# Designing a minibinder against a Bacteroidota four-helix bundle

A negatively charged glutamate sits among the leucines and aromatic rings of our site on a four-helix bundle protein from Bacteroidota.

Target sequence: MLDRPYTELLVWQRSRALVALMYDLTRAFPREELLGLTNQMRRAAVSVPSNIAEGCGRQHARDTIQFLFVARGSLFELETQCYLAADQ

Starting 93-residue minibinder: MKKIRGAIILIEFFQVLVSAELSGDEEGAKVFSDAMKSAVKKYAGGDAESIKKKLEKLAKKSPSLSRYIEALIDFLSSEETREELKDAIKFLY

Predicted structure:
């Protein structure tokens, strides 16, 4: 990885926008029925840019790759949660 | 909750970006991101076939991403899906 700041990475910049979208989307969720799902979706969304940034701080490529896999897993989790929210 | 379908589409776009980073395909990620910016600019009266054609070319150039890109093309083939995507795309770009 180059020595440039992770804040210049396109994937990180776009993941911030994803977090904002998820907070906006879940703001409209009914509290009595979907509060748990709201919290899980927001947590999964925040995990994406967090793991990208953490991977950029690692010295070894294998460690960086591991954090990117965690970020991808969070995206699968978030997608699943969106489908569950749509079912309600 | 039609905004949720737009969000799902954006999450799949993000999976393409992350997968490109994992495979080291920086050119593929940039081409995909530029195609999405073009979609935002043209979406109010835009030509969905032009965006679909760009994604089809990208799928041929990036075999590791092709199944994700083809799923995305299928989502974009529906007028209902394209309308749901308009608002969600603005958060991305």
């Amino acid at each position: 990885m180059l020595d440039r700041p992770y804040t210049e990475l396109l994937v990180w910049q776009r993941s911030r926008a994803l977090v904002a979208l998820m907070y906006d989307l879940t703001r409209a969720f009914p509290r009595e029925e979907l509060l748990g799902l709201t919290n899980q979706m927001r947590r999964a969304a925040v995990s994406v840019p967090s793991n990208i940034a953490e991977g950029c701080g690692r010295q070894h490529a294998r460690d960086t790759i591991q954090f990117l896999f965690v970020a991808r897993g969070s995206l699968f989790e978030l997608e699943t949660q969106c489908y569950l929210a749509a079912d309600q | 909750m039609k905004k949720i379908r737009g969000a799902i589409i954006l999450i799949e776009f993000f999976q393409v970006l992350v997968s490109a980073e994992l495979s080291g395909d920086e050119e593929g990620a940039k081409v995909f991101s530029d195609a999405m910016k073009s979609a935002v600019k043209k979406y109010a009266g835009g030509d969905a076939e032009s965006i679909k054609k760009k994604l089809e070319k990208l799928a041929k150039k990036s075999p590791s991403l092709s199944r994700y890109i083809e799923a995305l093309i299928d989502f974009l083939s529906s007028e209902e899906t394209r309308e749901e995507l308009k608002d969600a795309i603005k958060f991305l770009y």

Every structure and binding effect here comes from a prediction model, so treat them as plausible guesses rather than measurements. Edits always refer to the binder, and each variant is compared with the baseline, the best design so far.

## 1. I11T+F14Q+S19Q

Q: In the binder's first helix, I11 contacts target L75, L78 and E79, F14 contacts target R14, S15, L18 and L75, and S19 grazes target R72. What does I11T+F14Q+S19Q do?

A: It comes out behind in the prediction, with no reliable binding pose. Polar replacements probably suit the leucine-rich surface poorly, though no edit is isolated.

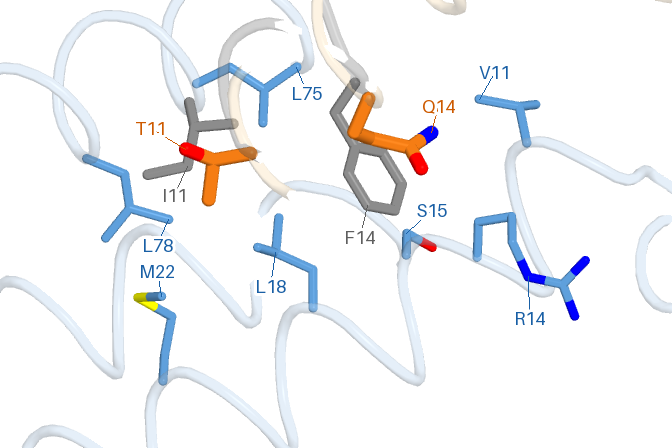
F14Q and I11T overlaid on the starting pose near target L18 and L75, with old side chains gray, new ones orange and target residues blue. Each close-up shows one of several predicted models, with close polar atoms joined by dashes; the text follows the consensus of the predictions, so the two can differ.

## 2. M1I+I11V+S19T

Q: Binder M1 brushes target F29. How does M1I+I11V+S19T fare, changing it along with leucine-facing I11 and arginine-facing S19?

A: It is predicted to be damaging, and again cannot be placed confidently. Valine may underfill the space beside target L75 and L78, but the other edits could contribute.

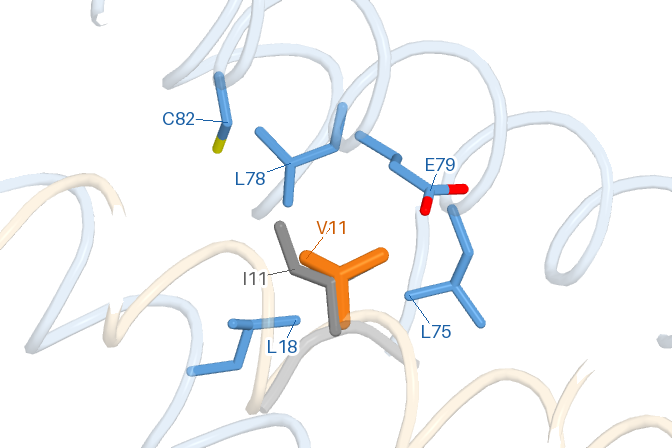
I11V near target L75, L78 and E79.

## 3. E21F+L22I

Q: Further along that helix, E21 hardly reaches target L68, while L22 rests on target I65, L68 and F69. What about E21F+L22I?

A: The pair comes out ahead in the prediction and becomes the baseline. Binder F21 nestles against target L2, L9, V11 and L68, and I22 meets target L68, F69 and R72. Binder S19 also gains a hydrogen bond to target R72. Replacing a charge with a ring beside a hydrophobic patch is a plausible, unisolated explanation.

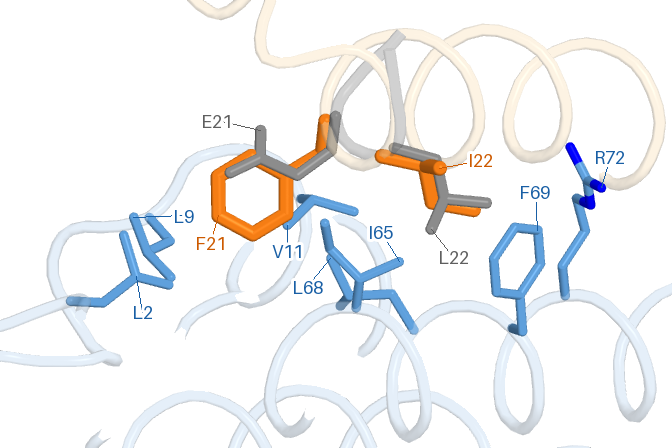
E21F and L22I near target L9, V11, L68 and F69.

## 4. Y93F

Q: The binder's last residue, Y93, now has no stable target contact. Does Y93F, removing its hydroxyl, matter?

A: It is predicted to be tolerated, and the baseline stays. Binder F93 leans on target R14 while binder F21 loses target L2, changes that perhaps cancel.

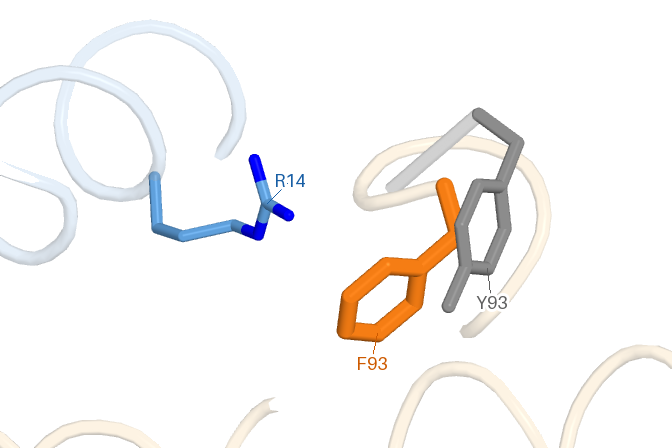
Y93F beside target R14.

## 5. L17I+F21L+I22F

Q: Binder L17 touches target R14, while F21 and I22 flank target L68. What follows from L17I+F21L+I22F?

A: The prediction puts it behind, without a dependable pose. All three remain hydrophobic, suggesting that shape matters here too.

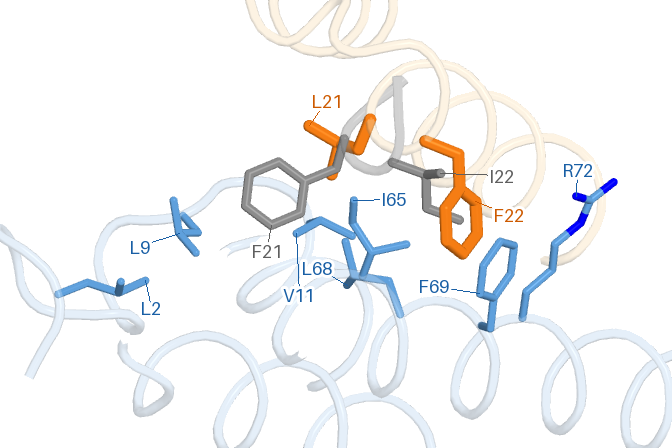
F21L and I22F near target V11, L68 and F69.

## 6. L10V+E12K+F91N

Q: Binder L10 touches target L21, E12 lies near the like-charged target E79, and F91, in the fifth helix, covers target A20, L21 and D24. What does L10V+E12K+F91N do?

A: It comes out far ahead in the prediction and is the new baseline. Binder V10 keeps its contact, K12 forms a salt bridge with target E79, and N91 just brushes target A17. Binder Y68 now lies against target R72 and F76, hydrogen-bonding to the arginine. Turning repulsion into attraction probably helps, although the edits share the credit.

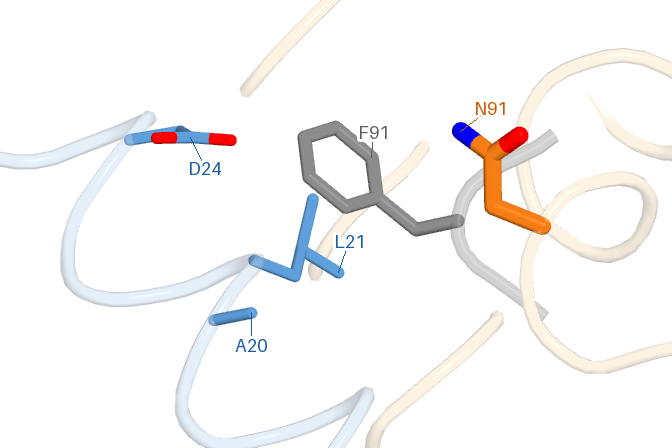
F91N near target A20, L21 and D24.

## 7. I4E+I11L

Q: Binder I4 sits against target C82, A85 and A86, and I11 against target M22, L75, L78 and E79. How does I4E+I11L compare?

A: It comes out level in the prediction and is not kept. Binder E4 touches target L25 and A86, while L11 trades target L75 for L18. Leucine presumably preserves the needed bulk, and position 4, near the helix end, may leave a charge exposed to water.

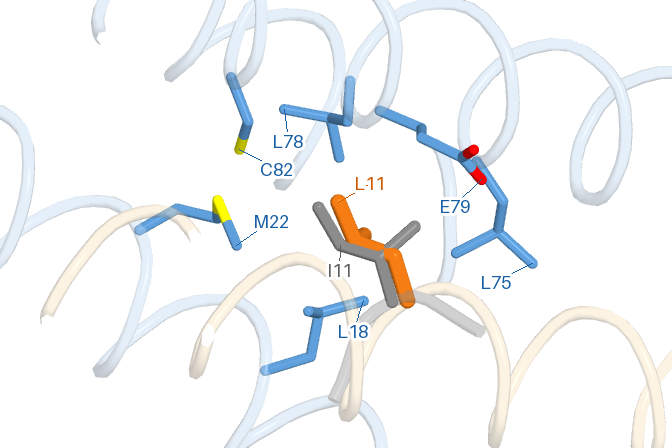
I11L among target L18, M22, L75 and L78.

## 8. I8V+S19A+F21W

Q: Binder I8 contacts target C82 and Y83, S19 hydrogen-bonds to target R72, and F21 occupies the patch around target L9 and V11. What about I8V+S19A+F21W?

A: This combination is predicted to be damaging. Binder V8 loses target Y83, A19 cannot make the hydrogen bond, and W21 gives up target M1 and L9 while reaching I52. Any of these could be responsible.

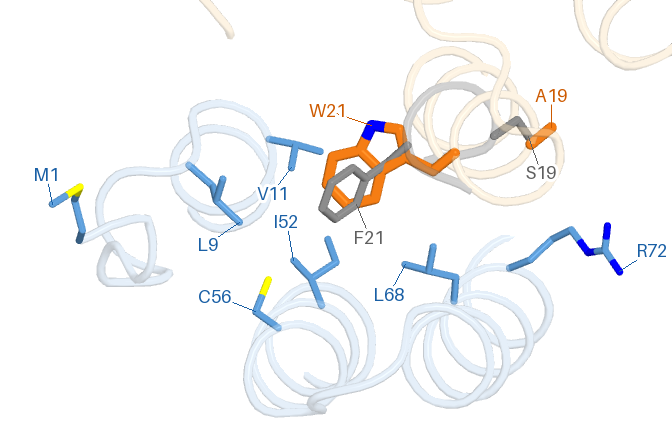
F21W and S19A near target V11, I52, L68 and R72.

## 9. I89T

Q: Binder I89, in the fifth helix, makes no lasting target contact. Does I89T change anything?

A: It falls behind in the prediction. Threonine makes no lasting contact either, so the interface offers no explanation; the binder's own packing may suffer.

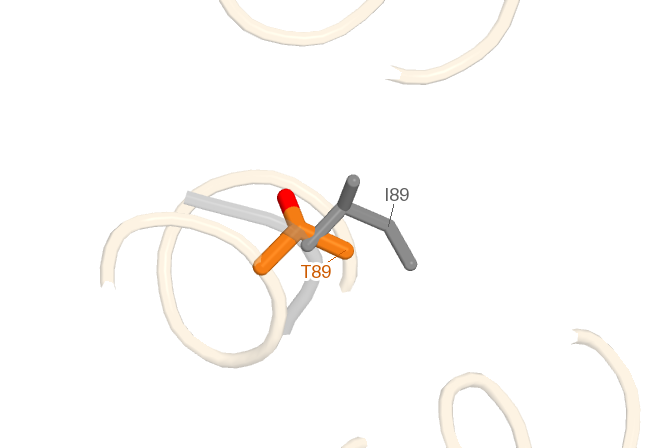
I89T, with no target residue close enough to draw.

## 10. K3I+Y93Q

Q: Binder K3 skims target L25, and Y93 now rests on target R14. What happens with K3I+Y93Q?

A: The pair is predicted to be damaging. Binder I3 settles against target L25, but Q93 lets go of target R14, which binder K37 approaches with a like charge. Losing the ring may outweigh the added packing.

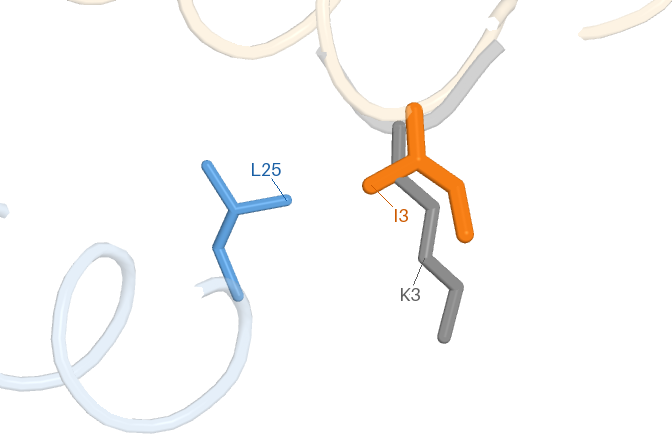
K3I beside target L25.

## 11. A7I+Q15R

Q: Binder A7 lightly touches target L21, M22, L25 and C82. Binder Q15 lies on target L75 and F76 and hydrogen-bonds to E79. How does A7I+Q15R do?

A: It lands far behind in the prediction. Binder I7 contacts target M22 and L25, and R15 makes a salt bridge with target E79, yet binder V10 and Y68 lose their packing on the target. The larger side chains may prop the surfaces apart.

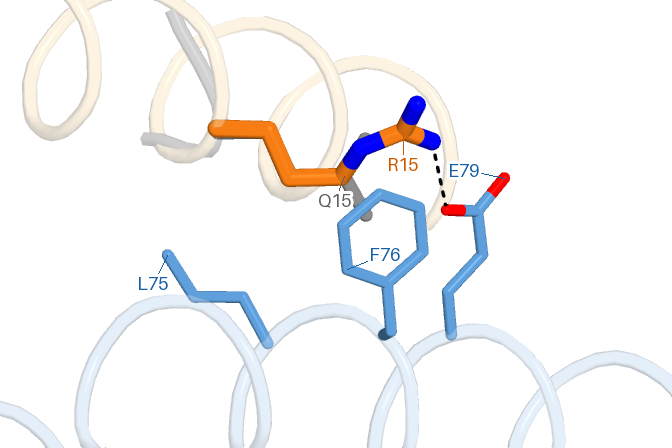
Q15R near target L75, F76 and E79.

## 12. Y93F

Q: With binder Y93 resting on target R14 in the present baseline, what does Y93F do?

A: This time it is predicted to be advantageous, and it joins the baseline. Binder F93 keeps the same partner, so the contacts do not explain the gain. Compared with variant 4, it suggests that an edit's value depends on its surroundings.

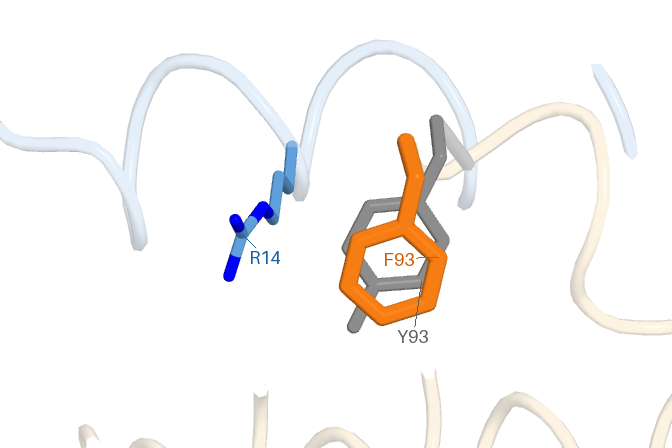
Y93F next to target R14.

## 13. L92V

Q: Binder L92 ends the fifth helix, its backbone hydrogen-bonded to target R14. Is L92V consequential?

A: It is predicted to be severely damaging. Binder V92 touches target A17, the hydrogen bond disappears, and binder K37 nears target R14. Valine, shorter and less comfortable in helices, may unsettle this end of the binder.

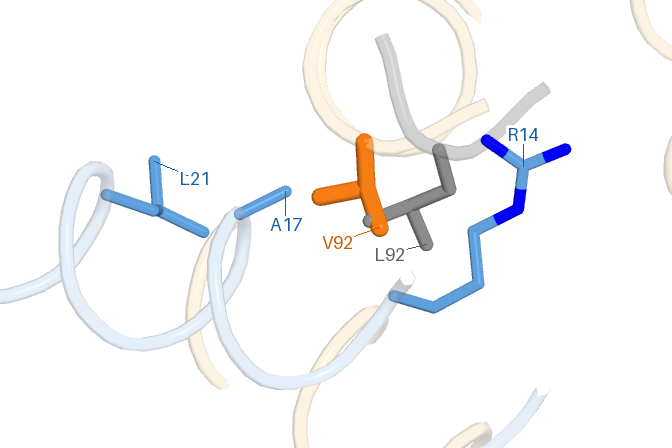
L92V near target R14, A17 and L21.

## 14. Q15I+D74K+L92V

Q: Binder Q15 and L92 hydrogen-bond to target E79 and R14 respectively, while D74, in the fourth helix, has no persistent target contact. What of Q15I+D74K+L92V?

A: The prediction leaves it far behind. Binder I15 contacts target R72, L75 and F76 without the hydrogen bond, and K74 stays out of the interface. Binder V92 retains its backbone bond here, so losing that bond is probably not valine's whole problem.

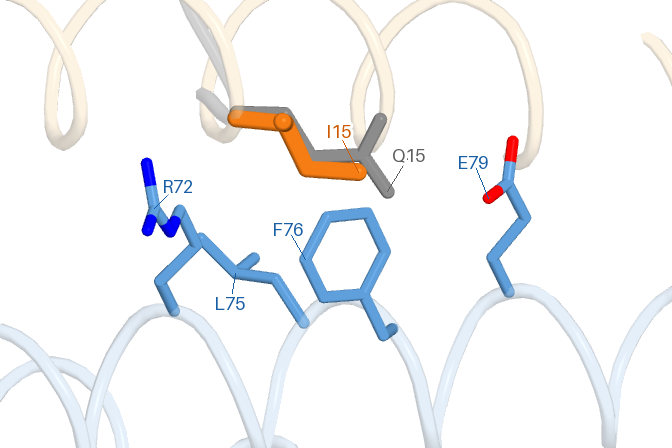
Q15I near target R72, L75, F76 and E79.

## 15. Q15I

Q: What does Q15I do alone, where glutamine meets target L75, F76 and E79?

A: It comes out behind in the prediction. Binder I15 still touches target L75 and F76 but cannot bond to E79, and binder I11 loses target M22. Glutamine seems to suit this mixed surface by combining a nonpolar stem with a neutral polar tip.

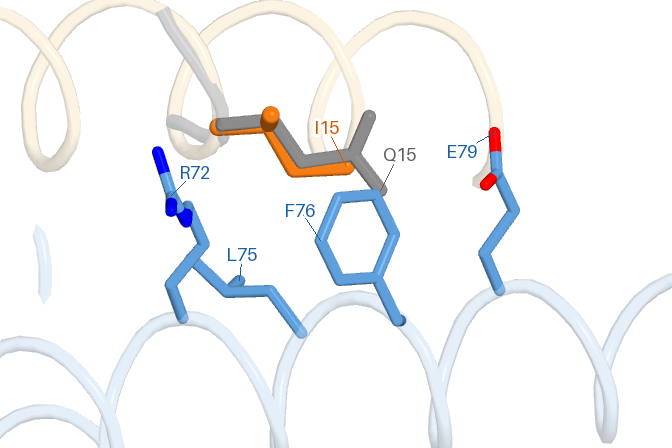
Q15I beside target L75, F76 and E79.

## 16. L17M+L92V

Q: Binder L17 now only grazes target V11 and R14, and L92 bonds to that arginine through its backbone. How does L17M+L92V fare?

A: Heavy damage is predicted. Binder M17 brushes just target V11, and V92 has no stable contact. L92V alone suffices for a large predicted loss, and every variant carrying it brings binder K37 near target R14, a possible source of repulsion.

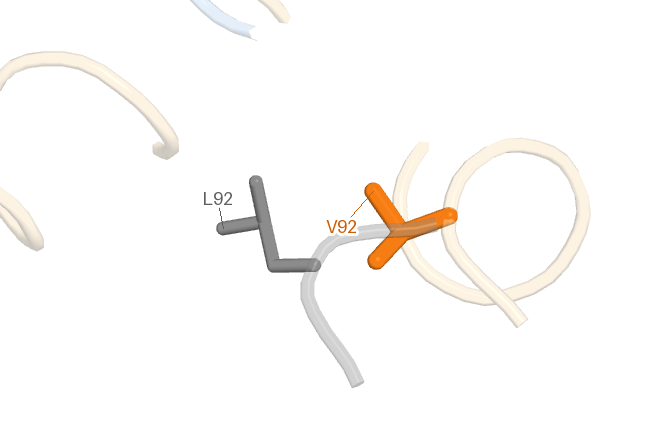
L92V, with the baseline binder overlaid on the new pose and no target residue close enough to draw.

## 17. V10L+S19M

Q: Binder V10 touches target L21, and S19 hydrogen-bonds to target R72. What results from V10L+S19M?

A: It comes out far behind in the prediction. Binder L10 scarcely reaches target L21, and M19 lies against target R72 without the hydrogen bond. Binder I22 loses its contact with that arginine and Y68 its bond to it, suggesting that methionine disrupts the arrangement, though V10L may contribute.

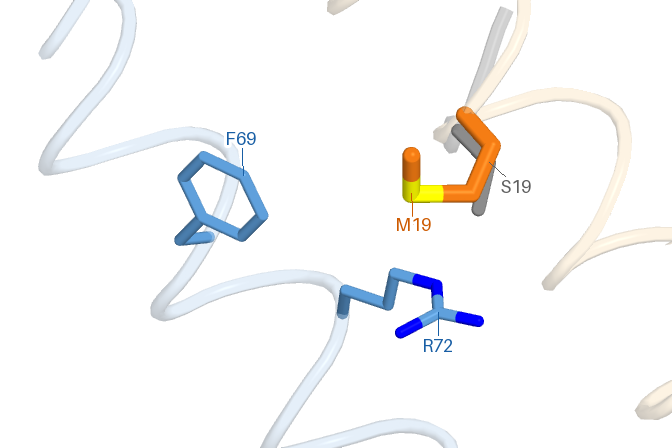
S19M near target F69 and R72.

## What this target wants

The best design is variant 12, which carries L10V+E12K+E21F+L22I+F91N+Y93F and comes out far ahead of the start in the prediction, with a confidently modelled interface.

Final sequence: MKKIRGAIIVIKFFQVLVSAFISGDEEGAKVFSDAMKSAVKKYAGGDAESIKKKLEKLAKKSPSLSRYIEALIDFLSSEETREELKDAIKNLF

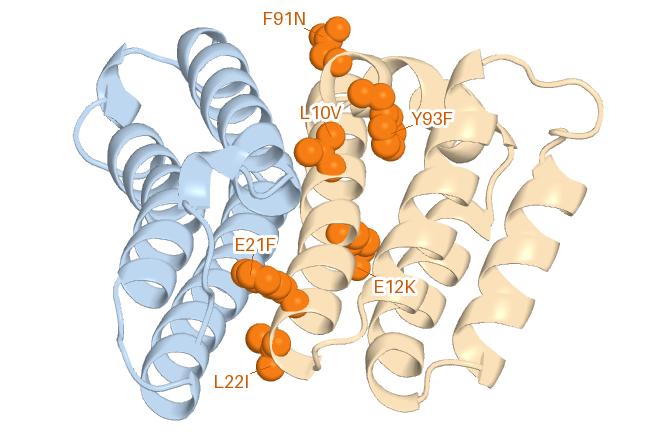
The final complex, with the target pale blue, the binder pale orange and side chains that differ from the start as orange spheres.

The predictions favor a binder helix with a well-fitted hydrophobic face: I8 against target C82 and Y83, isoleucine or perhaps leucine at 11 against target L78, F14 against target L18 and L75, and F21 and I22 around target L68. They also favor partners for the target's charges: binder K12 and Q15 for E79, and binder S19 and Y68 for R72. At the binder's tail, they prefer L92 and F93 beside target R14.

The clearest things to avoid, each predicted to be damaging alone, are Q15I, I89T and L92V. Combined edits also caution against an acid facing target E79, small or polar replacements at binder 11 and 14, and extra bulk at binder 7, 15 and 19.